# A nanobody against an antibiotic biosynthesis monooxygenase

Target, a Comamonadaceae antibiotic biosynthesis monooxygenase or one domain of it: MTLQACARAIYWRAKPGQLDAYSAYLNQHVEPVDEEARRQGALRSFMTLVDRTPDAPWTHMRLFVFDSYQSRSSMLTALAAAANTVTPDPQQRAERAVHAATLRDRVGEADFDLQGPLHAA

Starting nanobody: EVQLVESGGGLVQPGGSLRLSCAASGYISGFYIEGWYRQAPGKGREFVAAIYGEDNTIYADSVKGRFTISRDNSKNTVYLQMNSLRAEDTAVYYCAAISMFDSEDDYWGQGTQVTVSS

Modelled complex:
């Protein structure tokens, strides 16, 4: 039985004038949690794509890659565990998240089957 | 999908009080922060207050001591008690449930107008 590698994408649009601020927020406070989740084995890999196309409907895509299907609740549980390791103070995490809501809007999400081989990191 | 519906906005004199309510149409997991934002004409949306975990709260400096956020889980409702209102509190108030990890949707209400004037 062959497991199907898959990915989940979340699309965000930085508010006008906030592209660099949102990029910095993701780099400083969110992506370290993604990396810890990868280190803990919950993600195969992750990346943030920033769209440089003028007038694009989204500015940032957060992409998560799994060796096989993982439910959204399982993914959230894994991210919460990683966050407790990286930034154990829940008040600090909450203050960062409430600020982030002023930087961007939600655009959409998608699930993917990956076509082709996964390469070792 | 969860829908958030605000109520309780209106016109009030300076120094007065209002209580905003935000009812959710479904379950909001503990991976969300529930709260209130506001937007005055010509300005960006700004944070007002949030509640997370059991009863932990966050307030913007401009509202500390005047506004209180609370939650009634039996009614699936978040409240914002606004006391000592000032003209600068005039705005559309939005209820929100914010994703903590930027890994799934945020939910926003349609807004309720609060106007503080004589």
């Amino acid at each position: 039985m062959t497991l199907q590698a898959c990915a989940r994408a979340i699309y965000w649009r930085a508010k006008p004038g906030q592209l660099d601020a949102y990029s910095a927020y993701l780099n400083q406070h969110v992506e370290p949690v993604d990396e810890e989740a990868r280190r803990q084995g919950a993600l195969r890999s992750f990346m943030t794509l920033v769209d440089r196309t003028p007038d694009a409907p989204w500015t940032h895509m957060r992409l998560f890659v799994f060796d096989s299907y993982q439910s959204r609740s399982s993914m959230l549980t894994a991210l919460a565990a990683a966050a407790n390791t990286v930034t154990p103070d829940p008040q600090q995490r909450a203050e960062r998240a409430v600020h982030a809501a002023t930087l961007r809007d939600r655009v959409g999400e998608a699930d993917f089957d990956l076509q082709g081989p996964l390469h070792a990191a | 999908e969860v829908q958030l519906v605000e109520s309780g906005g209106g016109l009030v004199q300076p120094g007065g009080s209002l209580r905003l309510s935000c009812a959710a149409s479904g379950y909001i997991s503990g991976f969300y922060i529930e709260g209130w934002y506001r937007q005055a004409p010509g300005k960006g949306r700004e944070f007002v207050a949030a509640i997370y975990g059991e009863d932990n709260t966050i307030y913007a400096d401009s509202v500390k001591g005047r506004f209180t956020i609370s939650r009634d889980n039996s009614k699936n409702t978040v409240y914002l008690q606004m006391n000592s209102l000032r003209a600068e509190d005039t705005a559309v108030y939005y209820c929100a449930a914010i994703s903590m990890f930027d890994s799934e949707d945020d939910y926003w209400g349609q807004g309720t107008q609060v106007t503080v004037s004589s």

The site spans helices and strands. The nanobody's CDR3 reaches target Trp12, Tyr22, Arg62, Arg104 and Arg106 and shares the helix bearing Leu76 and Ala80 with CDR1. CDR2 and the framework lie along target residues Gln91 to Thr102.

All structures and binding effects here are computed, not measured. Numbering is sequential along each chain, rather than by an antibody scheme. Every mutation is in the binder, and each variant is compared with the parent sequence, the best design so far.

## 1. Ala50→Pro + Ile98→Val

This pair is expected to hurt binding. Pro50 in CDR2 packs on target Val98, which alanine only grazed, and the shortened CDR3 residue 98 still meets target Ala101. Binder Tyr37, however, loses its hydrogen bond to the backbone of target Val98. That may be the cost, though neither mutation is isolated.

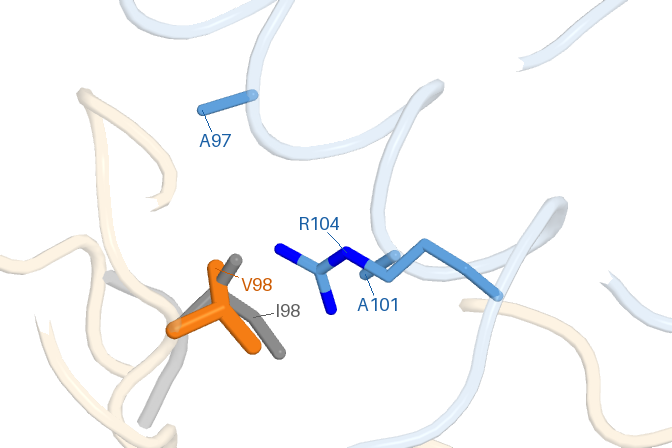
Ile98→Val near target Ala97, Ala101 and Arg104, with the old side chain gray, the new one orange and target residues blue. Here and below, any dashes link polar atoms that lie close in one sampled model; the text goes by what most predictions agree on, which may be fewer bonds.

## 2. Asp102→Asn

Predicted binding is essentially unchanged. In CDR3, Asp102 forms a salt bridge with target Arg104 and hydrogen-bonds to Tyr22 and, through its backbone, to Trp12 and Arg62. Asparagine gives up the charge and the backbone bonds but hydrogen-bonds to Tyr22 and Arg104, which apparently suffices. The parent keeps aspartate.

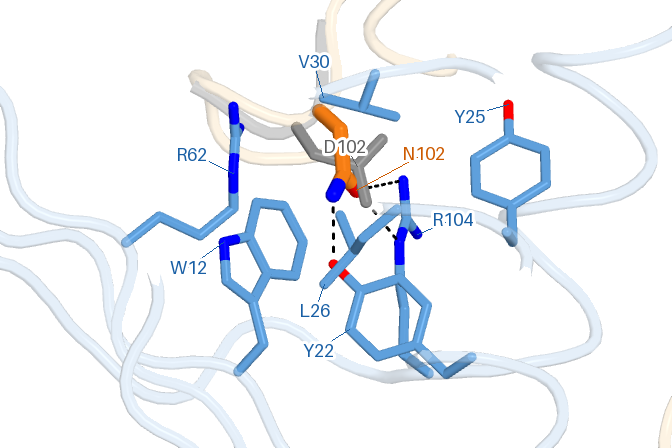
Asp102→Asn among target Trp12, Tyr22, Arg62 and Arg104.

## 3. Ser103→Val

Valine at this CDR3 position is expected to help. Serine lay against target Phe64, whereas valine packs on Met75 and Leu76 and makes a backbone hydrogen bond to Arg106. A nonpolar side chain probably suits these greasy neighbours well enough to offset binder Asp105 losing its salt bridge to Arg106. This variant becomes the parent sequence.

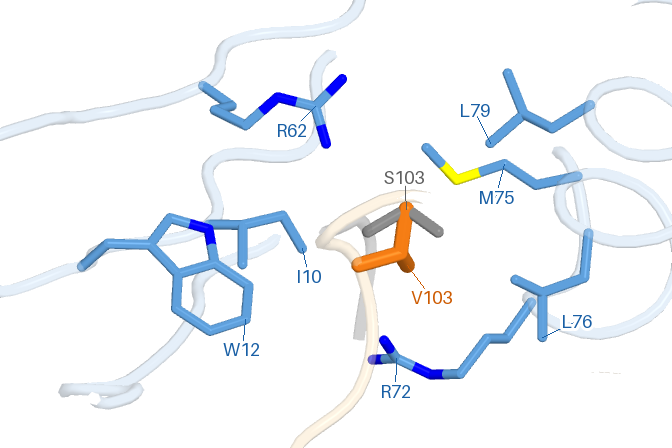
Ser103→Val beside target Met75, Leu76 and Leu79.

## 4. Glu104→Gly

The change to glycine is expected to hurt. Glu104 in CDR3 rests on target Arg72 and Leu76. Glycine loses those contacts, and the backbone bond to Arg106 moves from binder Val103 to position 104. Lost packing and a looser loop are plausible causes.

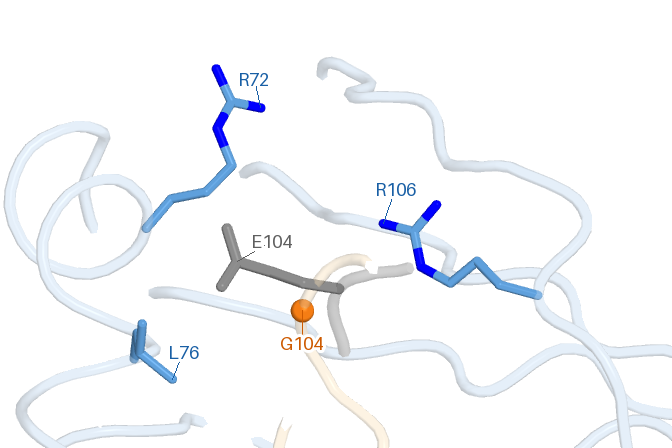
Glu104→Gly with target Arg72, Leu76 and Arg106.

## 5. Ile58→Val

No real change in binding is expected. The smaller CDR2 side chain still packs on target Ala94 and Glu95, so isoleucine's extra carbon seems dispensable. The parent sequence stays as it is.

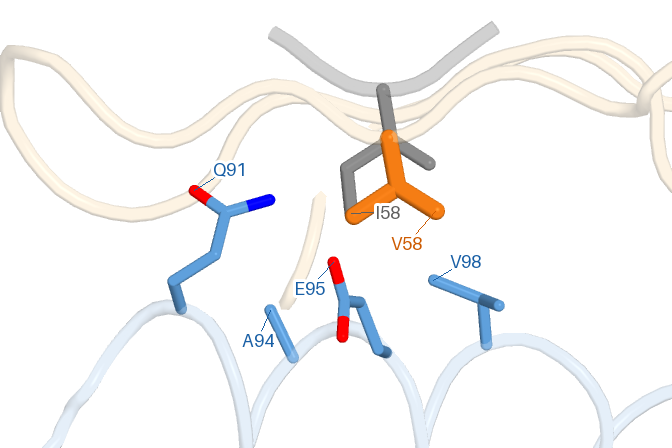
Ile58→Val facing target Ala94 and Glu95.

## 6. Phe101→Leu

This mutation is expected neither to help nor to hurt, and is not kept. Leucine preserves this CDR3 residue's backbone bond to target Arg62 and its packing on Leu79 and Ala80, exchanging Ala83 for Leu76. The patch appears to accept aliphatic bulk as readily as a ring.

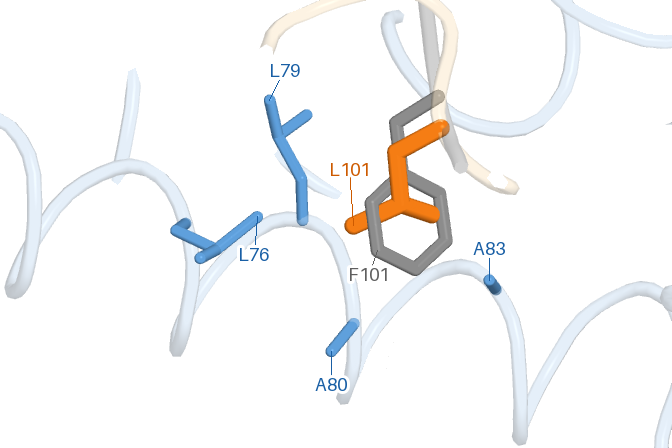
Phe101→Leu against target Leu76, Leu79, Ala80 and Ala83.

## 7. Asp102→Asn

On the parent carrying Val103, asparagine again leaves predicted binding about level. It packs on target Trp12 and hydrogen-bonds to Arg62 and Arg104, although the bond to Tyr22 is gone. A neutral hydrogen bond can apparently stand in for the salt bridge, but with no gain, aspartate remains.

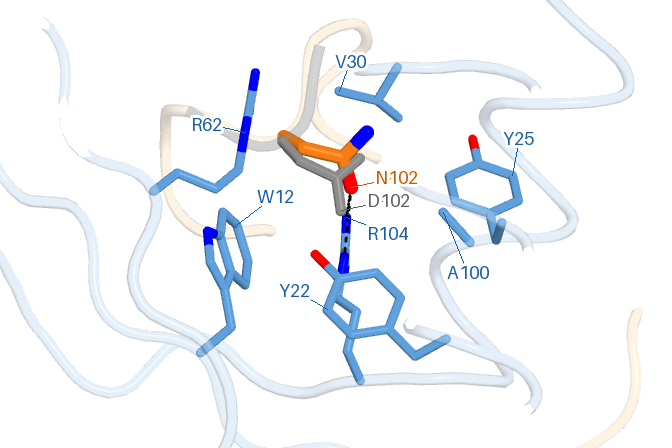
Asp102→Asn with target Trp12, Tyr22, Arg62 and Arg104.

## 8. Ala50→Pro + Asp102→Glu

Together these mutations are expected to hurt. Glutamate retains aspartate's polar bonds and reaches further, to target Tyr25, Leu26 and Val30. Pro50 again presses on target Val98, and binder Tyr37 again loses its bond to that residue's backbone. The recurrence casts suspicion on proline, although it is never tested alone.

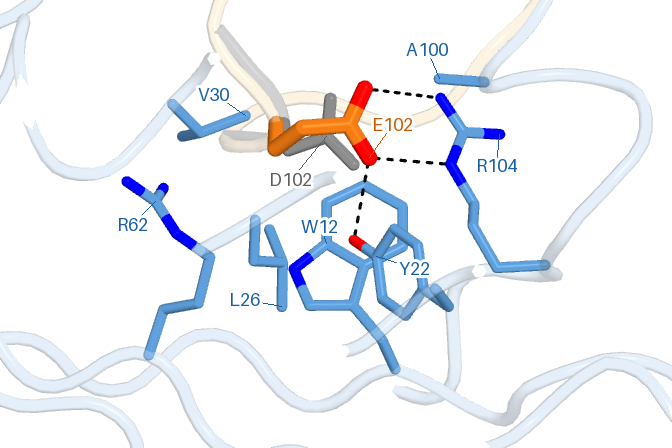
Asp102→Glu among target Trp12, Tyr22, Leu26, Val30 and Arg104.

## 9. Phe31→Val

Shrinking this CDR1 residue is expected to hurt. Phenylalanine covers target Leu76, Thr77 and Ala80, while valine merely brushes Leu76. The shorter side chain probably cannot span the gap to the helix.

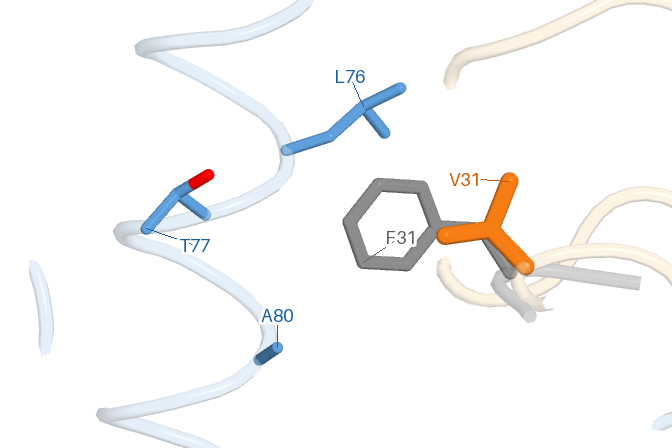
Phe31→Val opposite target Leu76, Thr77 and Ala80.

## 10. Asp102→Tyr + Glu104→Ile

The combination is expected to hurt. Tyrosine abandons aspartate's bonds to target Trp12, Tyr22, Arg62 and Arg104, instead packing on target Val30 and Val33 and hydrogen-bonding to Asp34. Ile104 keeps target Leu76 but loses Arg72. The ring may be too large for aspartate's niche, but either mutation could be responsible.

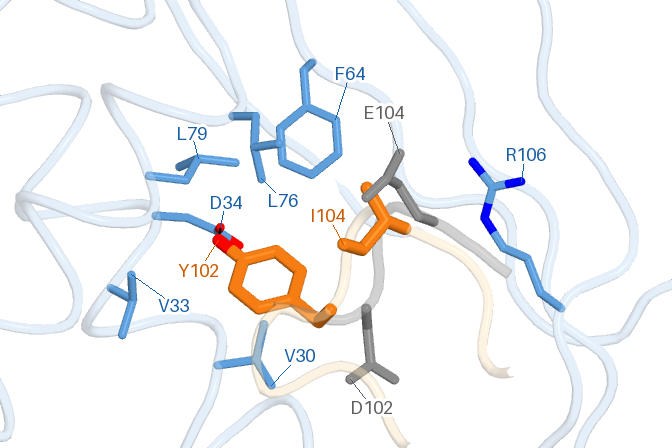
Asp102→Tyr + Glu104→Ile with target Val30, Val33, Asp34 and Leu76.

## 11. Val103→Asp

Aspartate here is expected to hurt severely. Valine's contacts with target Met75, Leu76 and Arg106 give way to packing on Leu79. The adjacent binder residues suffer too: Phe101 loses its bond to target Arg62, and Asp102 its bonds to Trp12 and Tyr22. A charge in this nonpolar setting is probably costly to desolvate and unsettles the loop.

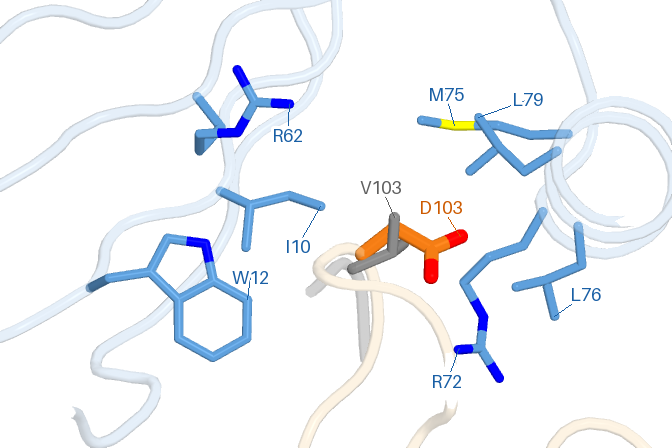
Val103→Asp beside target Met75, Leu76 and Leu79.

## 12. Tyr52→Lys + Asp102→Asn

These two changes are expected to hurt. Tyr52 in CDR2 packs on target Pro90, Gln91 and Ala94, whereas lysine finds no lasting partner. Asn102 keeps a backbone bond to target Arg62 and touches Val30, but misses Trp12, Tyr22 and Arg104. Since asparagine alone is neutral on this parent, losing the tyrosine is the likelier cause.

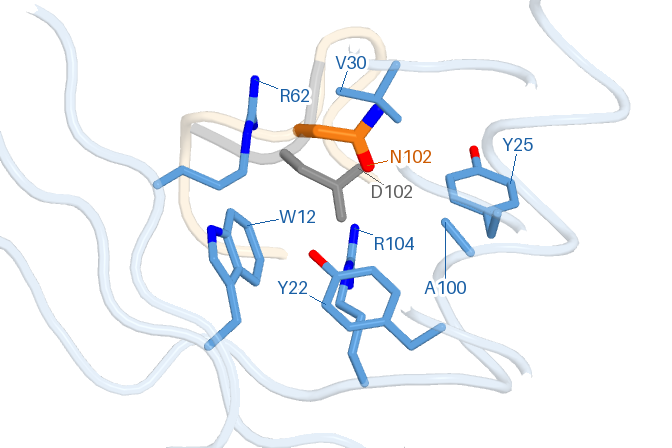
Asp102→Asn near target Trp12, Tyr22, Val30, Arg62 and Arg104.

## 13. Ile98→Arg

This substitution is expected to hurt a great deal. Like isoleucine, arginine packs on target Ala101, but it also brings a positive charge close to target Arg104. Repulsion is a likely explanation, particularly as that arginine is the salt-bridge partner of binder Asp102.

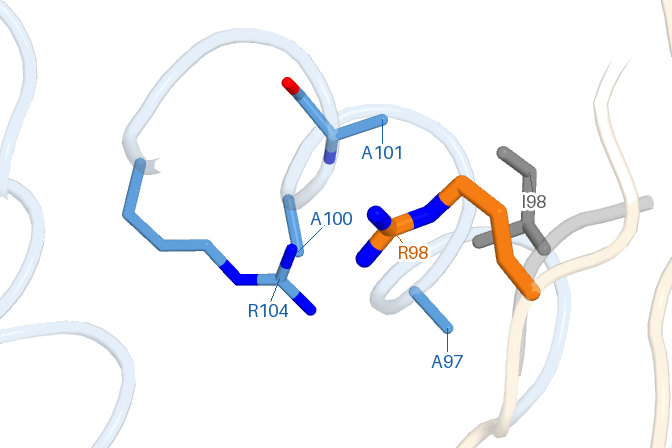
Ile98→Arg near target Ala101 and Arg104.

## 14. Ile33→Val + Asn56→Val

The two valines are expected to help. In CDR1, Val33 keeps isoleucine's contact with target Ala94. In CDR2, where Asn56 had no steady partner, Val56 packs on target Pro90 and Gln91. That added packing could explain the gain, but the mutations are not tested separately. Both enter the parent sequence.

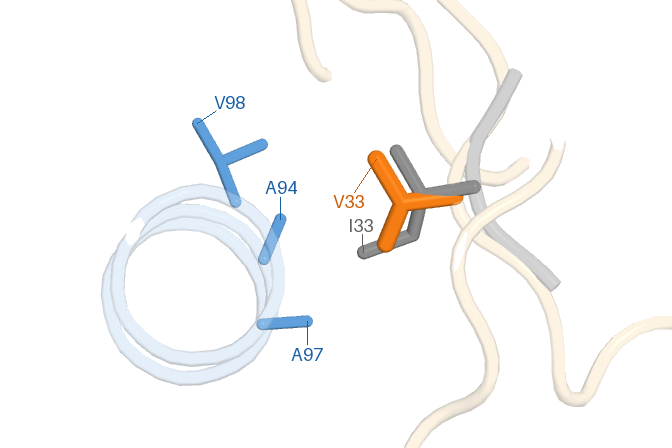
Ile33→Val facing target Ala94, Ala97 and Val98.

## 15. Ile98→Phe + Glu104→Lys

This variant is expected to hurt binding badly. Phe98 keeps target Ala101 but loses Ala97. Lys104 still touches target Leu76 but forfeits the salt bridge that glutamate makes with Arg72 in this parent. Binder Tyr37 and Val103 also lose their hydrogen bonds to the target. Excess bulk and reversed charge may both contribute.

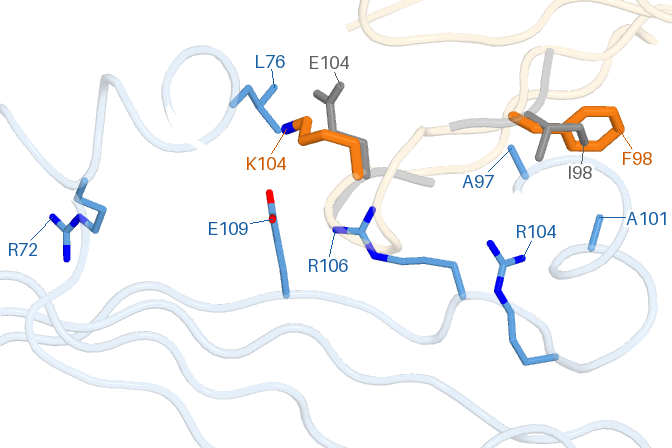
Ile98→Phe + Glu104→Lys with target Arg72, Leu76, Ala97 and Ala101.

## 16. Ile58→Gly

Removing this side chain is expected to hurt. Packing on target Ala94 and Glu95 disappears, leaving only a glancing contact with Gln91. Given that valine is tolerated, the position seems to need at least modest nonpolar bulk. Isoleucine stays.

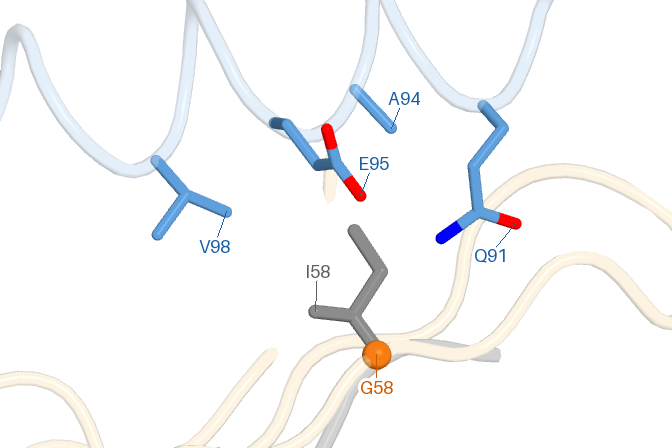
Ile58→Gly opposite target Gln91, Ala94 and Glu95.

## The resulting design

The best design overall is variant 14, carrying Ile33→Val + Asn56→Val + Ser103→Val. It is predicted to bind far better than the starting nanobody, and its interface is modelled with confidence.

Final sequence: EVQLVESGGGLVQPGGSLRLSCAASGYISGFYVEGWYRQAPGKGREFVAAIYGEDVTIYADSVKGRFTISRDNSKNTVYLQMNSLRAEDTAVYYCAAISMFDVEDDYWGQGTQVTVSS

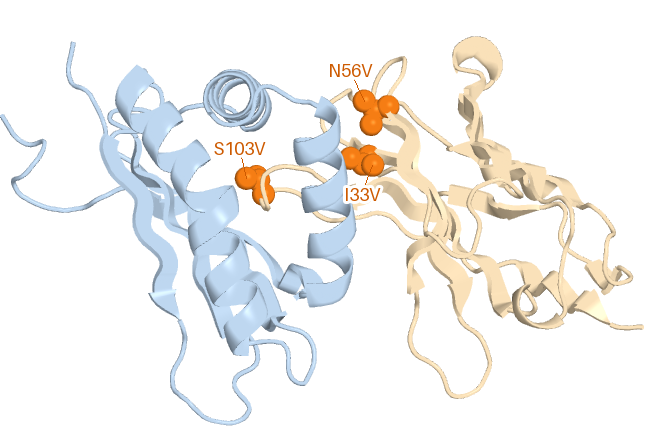
The final complex, with the target pale blue, the binder pale orange and side chains that differ from the start as orange spheres.

## What the target asks of a binder

In CDR3, the predictions favor a small hydrophobic residue at 103, valine against target Met75 and Leu76. Around it, they favor phenylalanine or leucine at 101, a compact hydrogen-bonding aspartate or asparagine at 102 for target Arg62 and Arg104, and glutamate at 104 beside target Arg72. Isoleucine at 98 suits target Ala97 and Ala101.

Elsewhere, the predictions favor covering the helices with large rings at binder positions 31 and 52 and isoleucine or valine at 58. Valines at 33 and 56 are supported as a pair. Binder Tyr37's bond to the backbone of target Val98 appears worth preserving.

The clearest changes to avoid are aspartate at 103 and arginine at 98, followed by valine at 31 and glycine at 58 or 104. Proline at 50, lysine at 52 or 104, phenylalanine at 98 and tyrosine at 102 are also suspect, though each appears only alongside another mutation.